A binder for the PTS system fructose IIA component from Pseudomonadota faced a problem of mixed chemistry. The site combined aromatic and aliphatic side chains, mostly on helices, with loops rich in charged and polar groups. Covering nonpolar surface is generally favorable, but covering a polar group strips away its water, a cost that a suitable partner must repay.

Target sequence: MEKLPKGIILAAHKPIASAMLKAATQIMGPIDHCAAADIDSDAKESDQFEHLKKVWDSVQTEEMIILLDIEGATPCNVLKKYTSGKRCMLVSPLSFPLFFKMLTYRSLSFEELRAKAQEIRPVICIPGECTSENH

The starting design was a helical minibinder of 88 residues: SLEEEEREALEAADRAIFKELDKELDKIASKAKKLKEKAEEAGDEEGVEKVLEIAAEKEQAVTGIYTIIYKLARKPIIEFFEELEKAQ

Every structure described here, and every gain, loss or neutral effect, was computed rather than measured. Each variant was made from the best design so far, called the incumbent, and compared with it. Edited positions always belong to the binder.

## Variant 1: L10K+T63V

L10, in the binder's first helix, only grazed target D42, while T63, in the second, rested against target M20. The predicted change in binding for L10K+T63V was a large increase, and this variant became the incumbent.

K10 formed a salt bridge with target D42, and V63 reached target F96 as well as M20. Replacing threonine's hydroxyl with a methyl probably suited those nonpolar neighbors, although either edit could have supplied the gain.

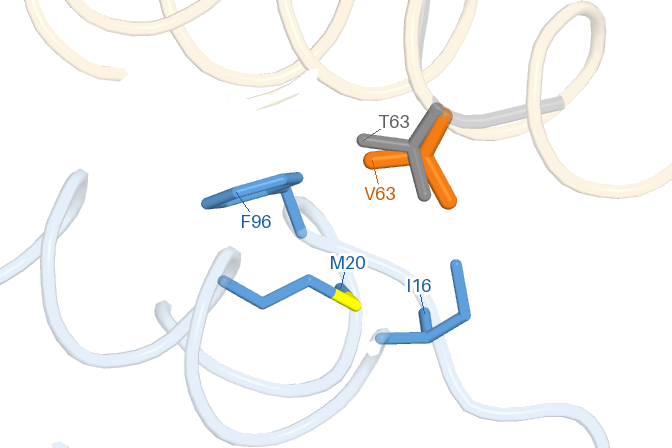
T63V beside target I16, M20 and F96, with the old side chain gray, the new one orange and target residues blue. The close-ups each come from a single predicted structure, whose polar contacts are dashed; the description keeps to bonds found in a majority of the models.

## Variant 2: D22M+Y70N

D22, in the first helix, made a salt bridge with target K22, and Y70, in the second, lay against target H13. On this prediction, D22M+Y70N would make binding much weaker.

No reliable pose emerged, so the new contacts were unknown. Losing a charge pair, an aromatic ring or both was a plausible cause.

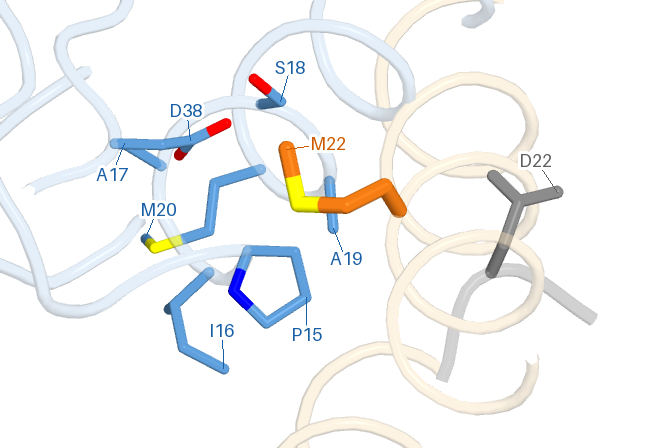
D22M, overlaid on the earlier design's pose, near target P15, S18 and A19.

## Variant 3: F18M+D22M

F18, in the first helix, covered target P15 and A19, one turn from the bridge between binder D22 and target K22. With F18M+D22M, computed binding was greatly weakened relative to the incumbent.

The binder could not be placed with confidence. Flexible methionine may have replaced the flat ring poorly. D22M had now appeared in two losses, making it suspect without isolating its effect.

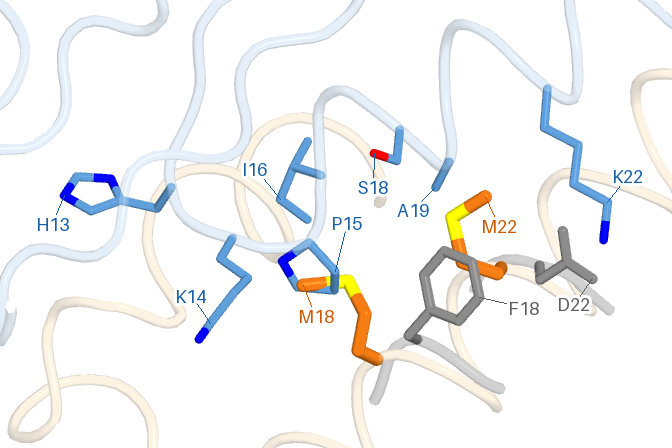
F18M+D22M, overlaid on the earlier design's pose, with target P15, A19 and K22.

## Variant 4: L52M+E59R

In the second helix, L52 brushed target I27 and F100, and E59 leaned on target F96. There was reason to expect that L52M+E59R would make binding far weaker.

The modelled complex was too uncertain to explain this. One possibility was that arginine's bulky charged group fitted badly beside the target's aromatic rings.

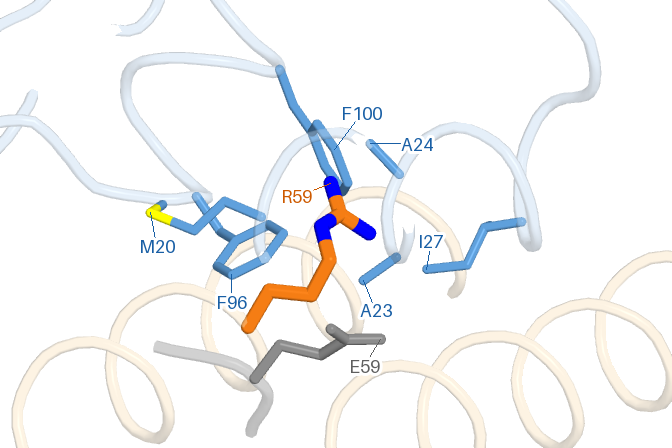
E59R, superimposed on the earlier design's pose, near target I27, F96 and F100.

## Variant 5: F18I+A56M

F18 touched target P15 and A19, while A56, in the second helix, nestled against target F96, P97 and F100. The binder with F18I+A56M was predicted to be much weaker than the incumbent.

It had no dependable pose. Where alanine's single methyl already reached the target, methionine may have lacked room, though the lost ring at position 18 could also have mattered.

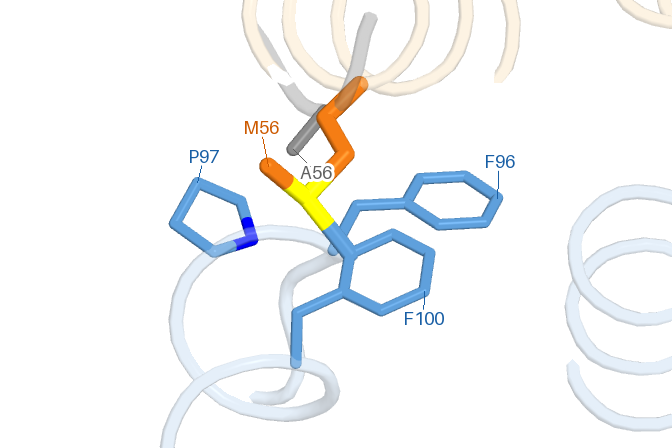
A56M beside target F96, P97 and F100.

## Variant 6: L25E+E59H

L25, in the first helix, lay across target A19, A23 and F96, and binder E59 met the same F96 ring. Under L25E+E59H, modelled binding was severely impaired.

No trustworthy arrangement was found. Glutamate at position 25 probably brought an unpaired charge onto nonpolar surface, while histidine's share of the loss remained unknown.

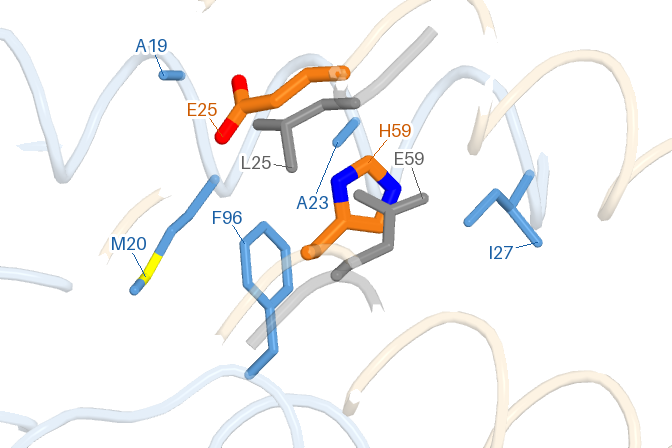
L25E+E59H with target A19, M20, A23 and F96.

## Variant 7: K33F+A56L

K33, in the first helix, skimmed target Q26 and I27, and A56 sat against target F96, P97 and F100. The predicted change in binding for K33F+A56L was a large decrease.

The pose was again unresolved. Leucine matched the nonpolar character of the patch, so any harm it did more likely came from its size.

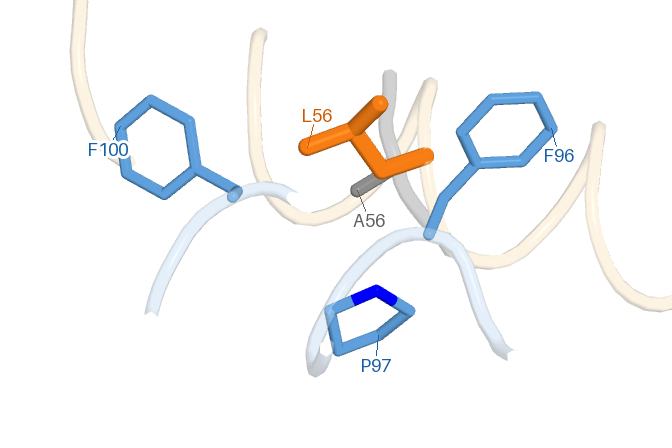
A56L facing target F96, P97 and F100.

## Variant 8: A56V+V63S

A56 and V63 shared target F96, with the alanine also meeting target P97 and F100 and the valine target M20. On this prediction, A56V+V63S would weaken binding sharply.

No new contacts could be assigned. Even valine may have crowded position 56, and serine may have given up useful nonpolar packing at position 63.

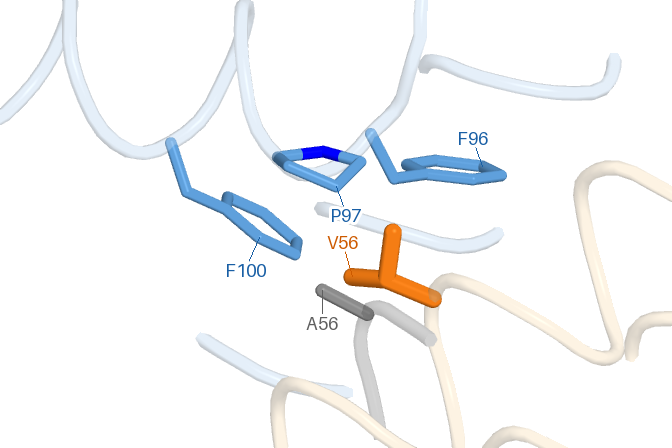
A56V next to target F96, P97 and F100.

## Variant 9: E59L+T67S

E59 rested on target F96, while T67, farther along the second helix, made only glancing contact with target I16 and E71. With E59L+T67S, computed binding was greatly improved, and both edits joined K10 and V63 in the new incumbent.

L59 reached target F96 and F100, and S67 hydrogen-bonded to target D69. The pose shifted, bringing binder Y70 onto target P15 and I16 and binder K71 onto target D69, while binder R74 lost its salt bridge to target D42. Leucine plausibly suited the aromatic patch better than the charged or polar residues tried there, but the gain belonged to the pair.

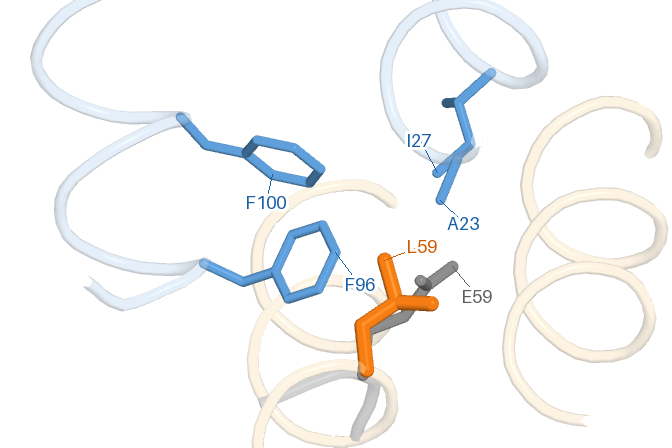
E59L among target A23, I27, F96 and F100.

## Variant 10: Y66K+E85K

Y66, in the second helix, lightly touched target I16, as E85, in the third, did target K81 and Y82. There was reason to expect weaker binding from Y66K+E85K, and the incumbent stood.

K66 remained peripheral, and K85 settled against target Y82. In a shifted pose, the third helix gained packing, but binder Y70 left target P15 and I16, and binder E79 approached target E45. Lost packing and repulsion between the acids may have outweighed the gains.

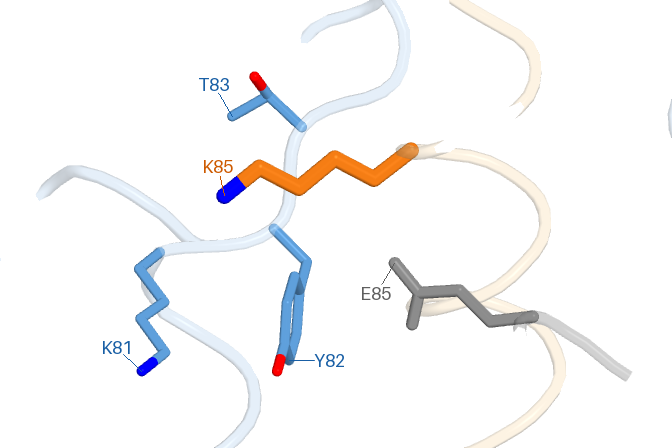
E85K near target K81, Y82 and T83, with the old binder overlaid on the new pose.

## Variant 11: A29Y+Q88E

A29, in the first helix, fitted against target A23, Q26 and I27, while the terminal Q88 grazed target F49 and K81. The binder with A29Y+Q88E was predicted to be far weaker than the incumbent.

Its placement was uncertain. Tyrosine was probably too large for the space alanine occupied, although the added terminal charge could not be excluded as a cause.

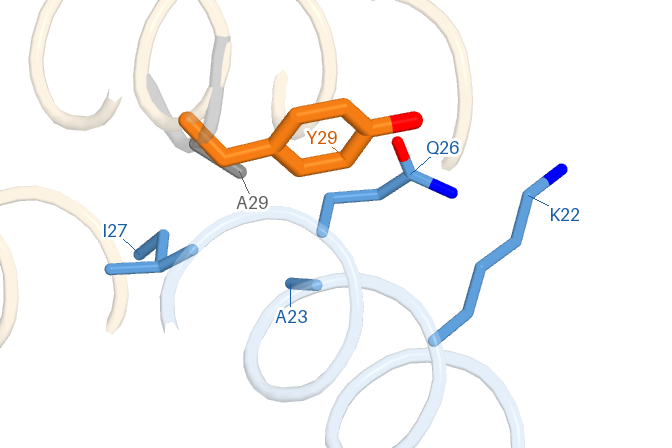
A29Y beside target K22, A23, Q26 and I27.

## Variant 12: K33A+A56D

K33 now lay against target I27, and A56 still met target F96, P97 and F100. Under K33A+A56D, predicted binding was badly impaired.

A33 hardly reached the target. D56 hydrogen-bonded to the backbone of target F96, but the pose moved, binder Q60 lost its own bond to that backbone, and binder L59 left target F100. The new hydrogen bond apparently failed to repay the disruption and the cost of sheltering a charge.

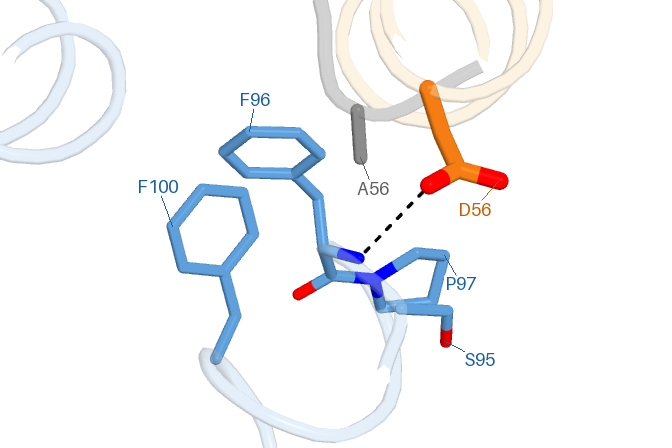
A56D with target S95, F96, P97 and F100.

## Variant 13: F18W+A56Y

F18 rested on target P15, and A56 on target F96, P97 and F100. The computed change in binding for F18W+A56Y was a large decrease.

W18 spread over target P15, S18 and A19, while Y56 kept target F96 and F100 but lost P97. Binder L59 parted from target F100, and binder S67 lost its hydrogen bond to target D69. The larger rings seemed to make their contacts at the expense of others.

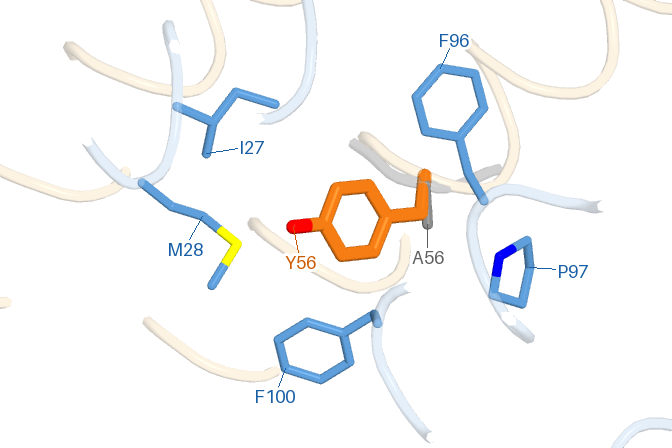
A56Y near target I27, M28, F96, P97 and F100.

## Variant 14: D26I+A32V

In the first helix, D26 hydrogen-bonded to target Q26, and A32 touched target I27. On this prediction, D26I+A32V would leave binding about the same, and neither edit was kept.

I26 lay against target K22 instead, V32 stayed on target I27, and binder R74 lost a hydrogen bond to the backbone of target K14. Added nonpolar contact may have roughly balanced the polar losses.

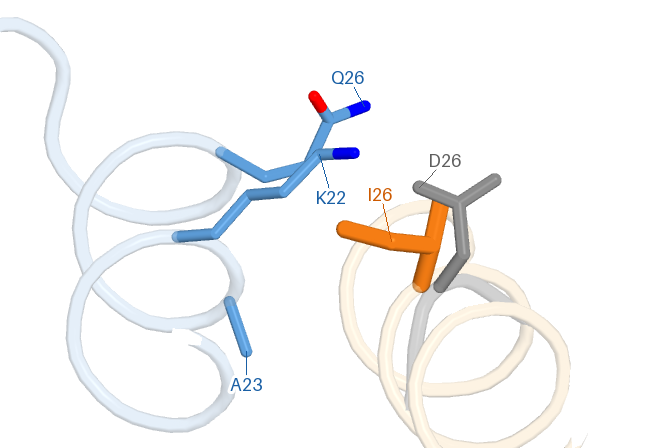
D26I beside target K22, A23 and Q26.

## Variant 15: S67K+I78S

S67 hydrogen-bonded to target D69, and I78, in the third helix, leaned on target I70. With S67K+I78S, computed binding was essentially unchanged, so the incumbent remained.

K67 formed a salt bridge with target D69 and a hydrogen bond to the backbone of target L94. However, binder K71 lost its bridge to that aspartate, and S78 scarcely reached target I70. One lysine had apparently displaced another, with little net benefit.

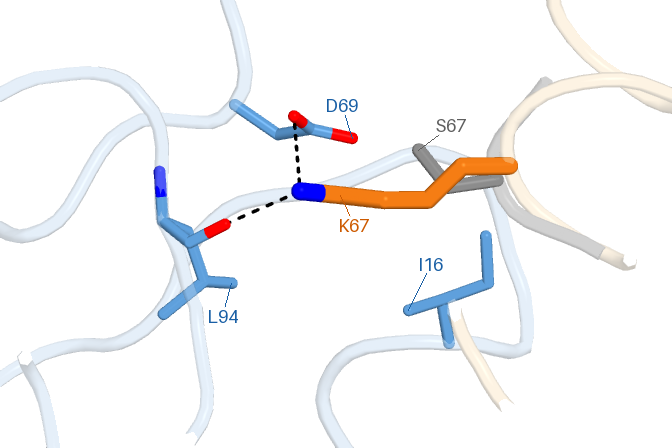
S67K with target I16, D69 and L94.

## Variant 16: Y70F+I77L

Y70 covered target H13, P15 and I16, while I77, in the third helix, sat among target A12, H13, I39 and I70. There was reason to expect stronger binding from Y70F+I77L, which became the incumbent.

Both new residues kept the same partners, so their contacts did not explain the gain. Elsewhere, binder F18 reached target K14 and binder E85 gained a backbone hydrogen bond with target K81, while binder F81 left target L52. Shedding a hydroxyl or moving a branch point may have refined the fit.

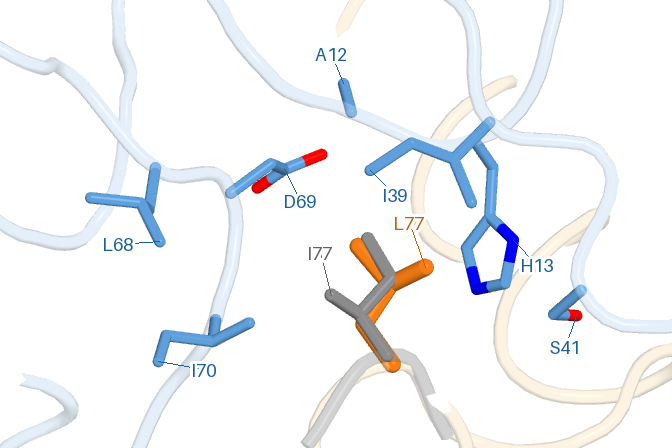
I77L among target A12, H13, I39 and I70.

## Variant 17: F80D+E82R

In the third helix, F80 lay over target I39, S41 and Q48, whereas E82 had no lasting contact with the target. The binder with F80D+E82R was predicted to be weaker than the incumbent.

R82 likewise found no partner, and D80 sat near the negative charge of target E45. Binder F70 and F81 also lost contact with target H13 and I39, respectively. Trading a packed ring for a repelled carboxylate was the likelier cause.

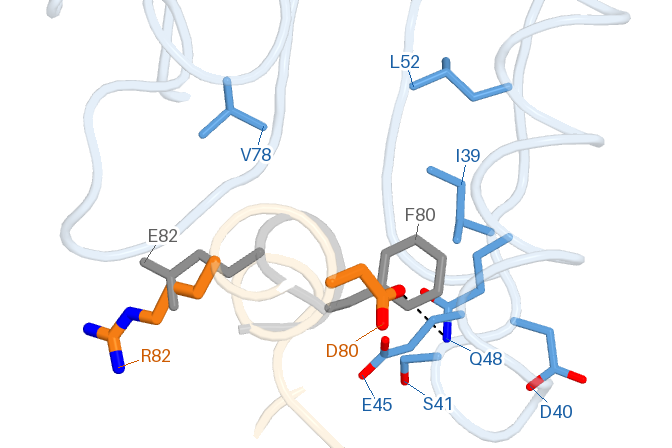
F80D+E82R near target I39, S41, E45 and Q48.

## Variant 18: A32M+E85W

A32 touched target I27, and E85 met target K81 through both packing and a backbone hydrogen bond. Under A32M+E85W, modelled binding was preserved, and the incumbent was retained.

M32 remained on target I27, and W85 lay against target K81 without the hydrogen bond. Binder K33 and L59 gained contact with target I27 and A23, respectively. Both edited positions seemed to have room for bulk but little use for it.

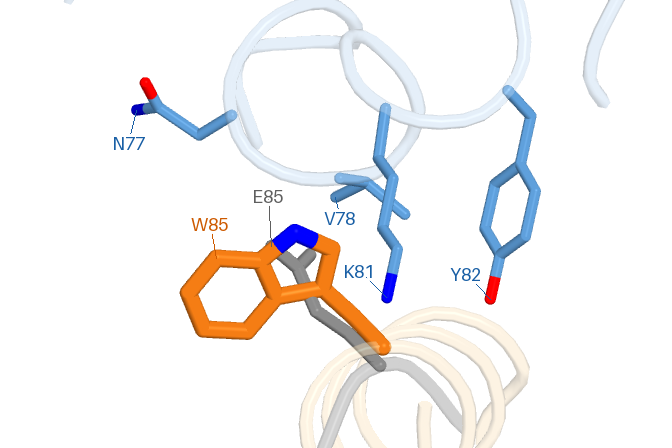
E85W beside target N77, V78, K81 and Y82.

## What the target wants from a binder

The best design overall was variant 16, which carried L10K+E59L+T63V+T67S+Y70F+I77L and was predicted to bind far better than the start, with a confidently modelled interface.

Final sequence: SLEEEEREAKEAADRAIFKELDKELDKIASKAKKLKEKAEEAGDEEGVEKVLEIAAEKLQAVVGIYSIIFKLARKPLIEFFEELEKAQ

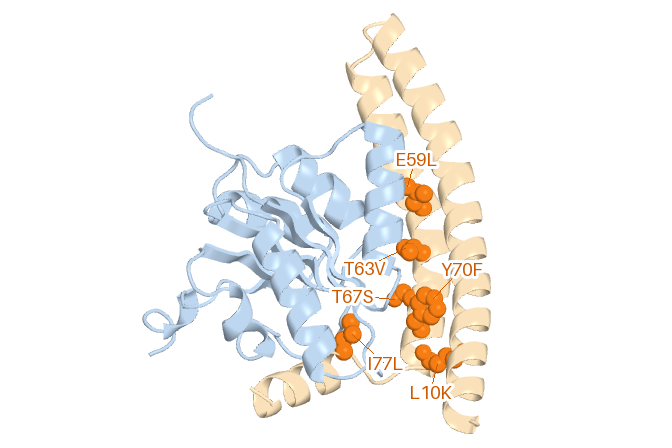
The final complex, with the target pale blue, the binder pale orange and side chains that differ from the start as orange spheres.

The predictions favored closely fitted nonpolar side chains around target F96: alanine at binder position 56, leucine at 59 and valine at 63, with binder Q60 hydrogen-bonding to the target backbone. Binder F18, L21, L25 and A29 followed the target surface from P15 to I27. Binder F70 covered target H13, P15 and I16, and binder L77, F80 and F81 gathered around target I39.

At target D69, the predictions favored polar or positive partners, supplied by binder S67 and K71. The early salt bridge from binder K10 was not among the final contacts, leaving its importance uncertain. Binder positions 26 and 32 appeared tolerant of change.

The predictions argued against enlarging binder A56 or A29, replacing F18 or D22, and putting acids at the packed positions 25 and 80. Because edits always came in pairs, each warning remained an inference. The best supported concerned A56, where every replacement, whether aliphatic, aromatic or charged, accompanied a large predicted loss.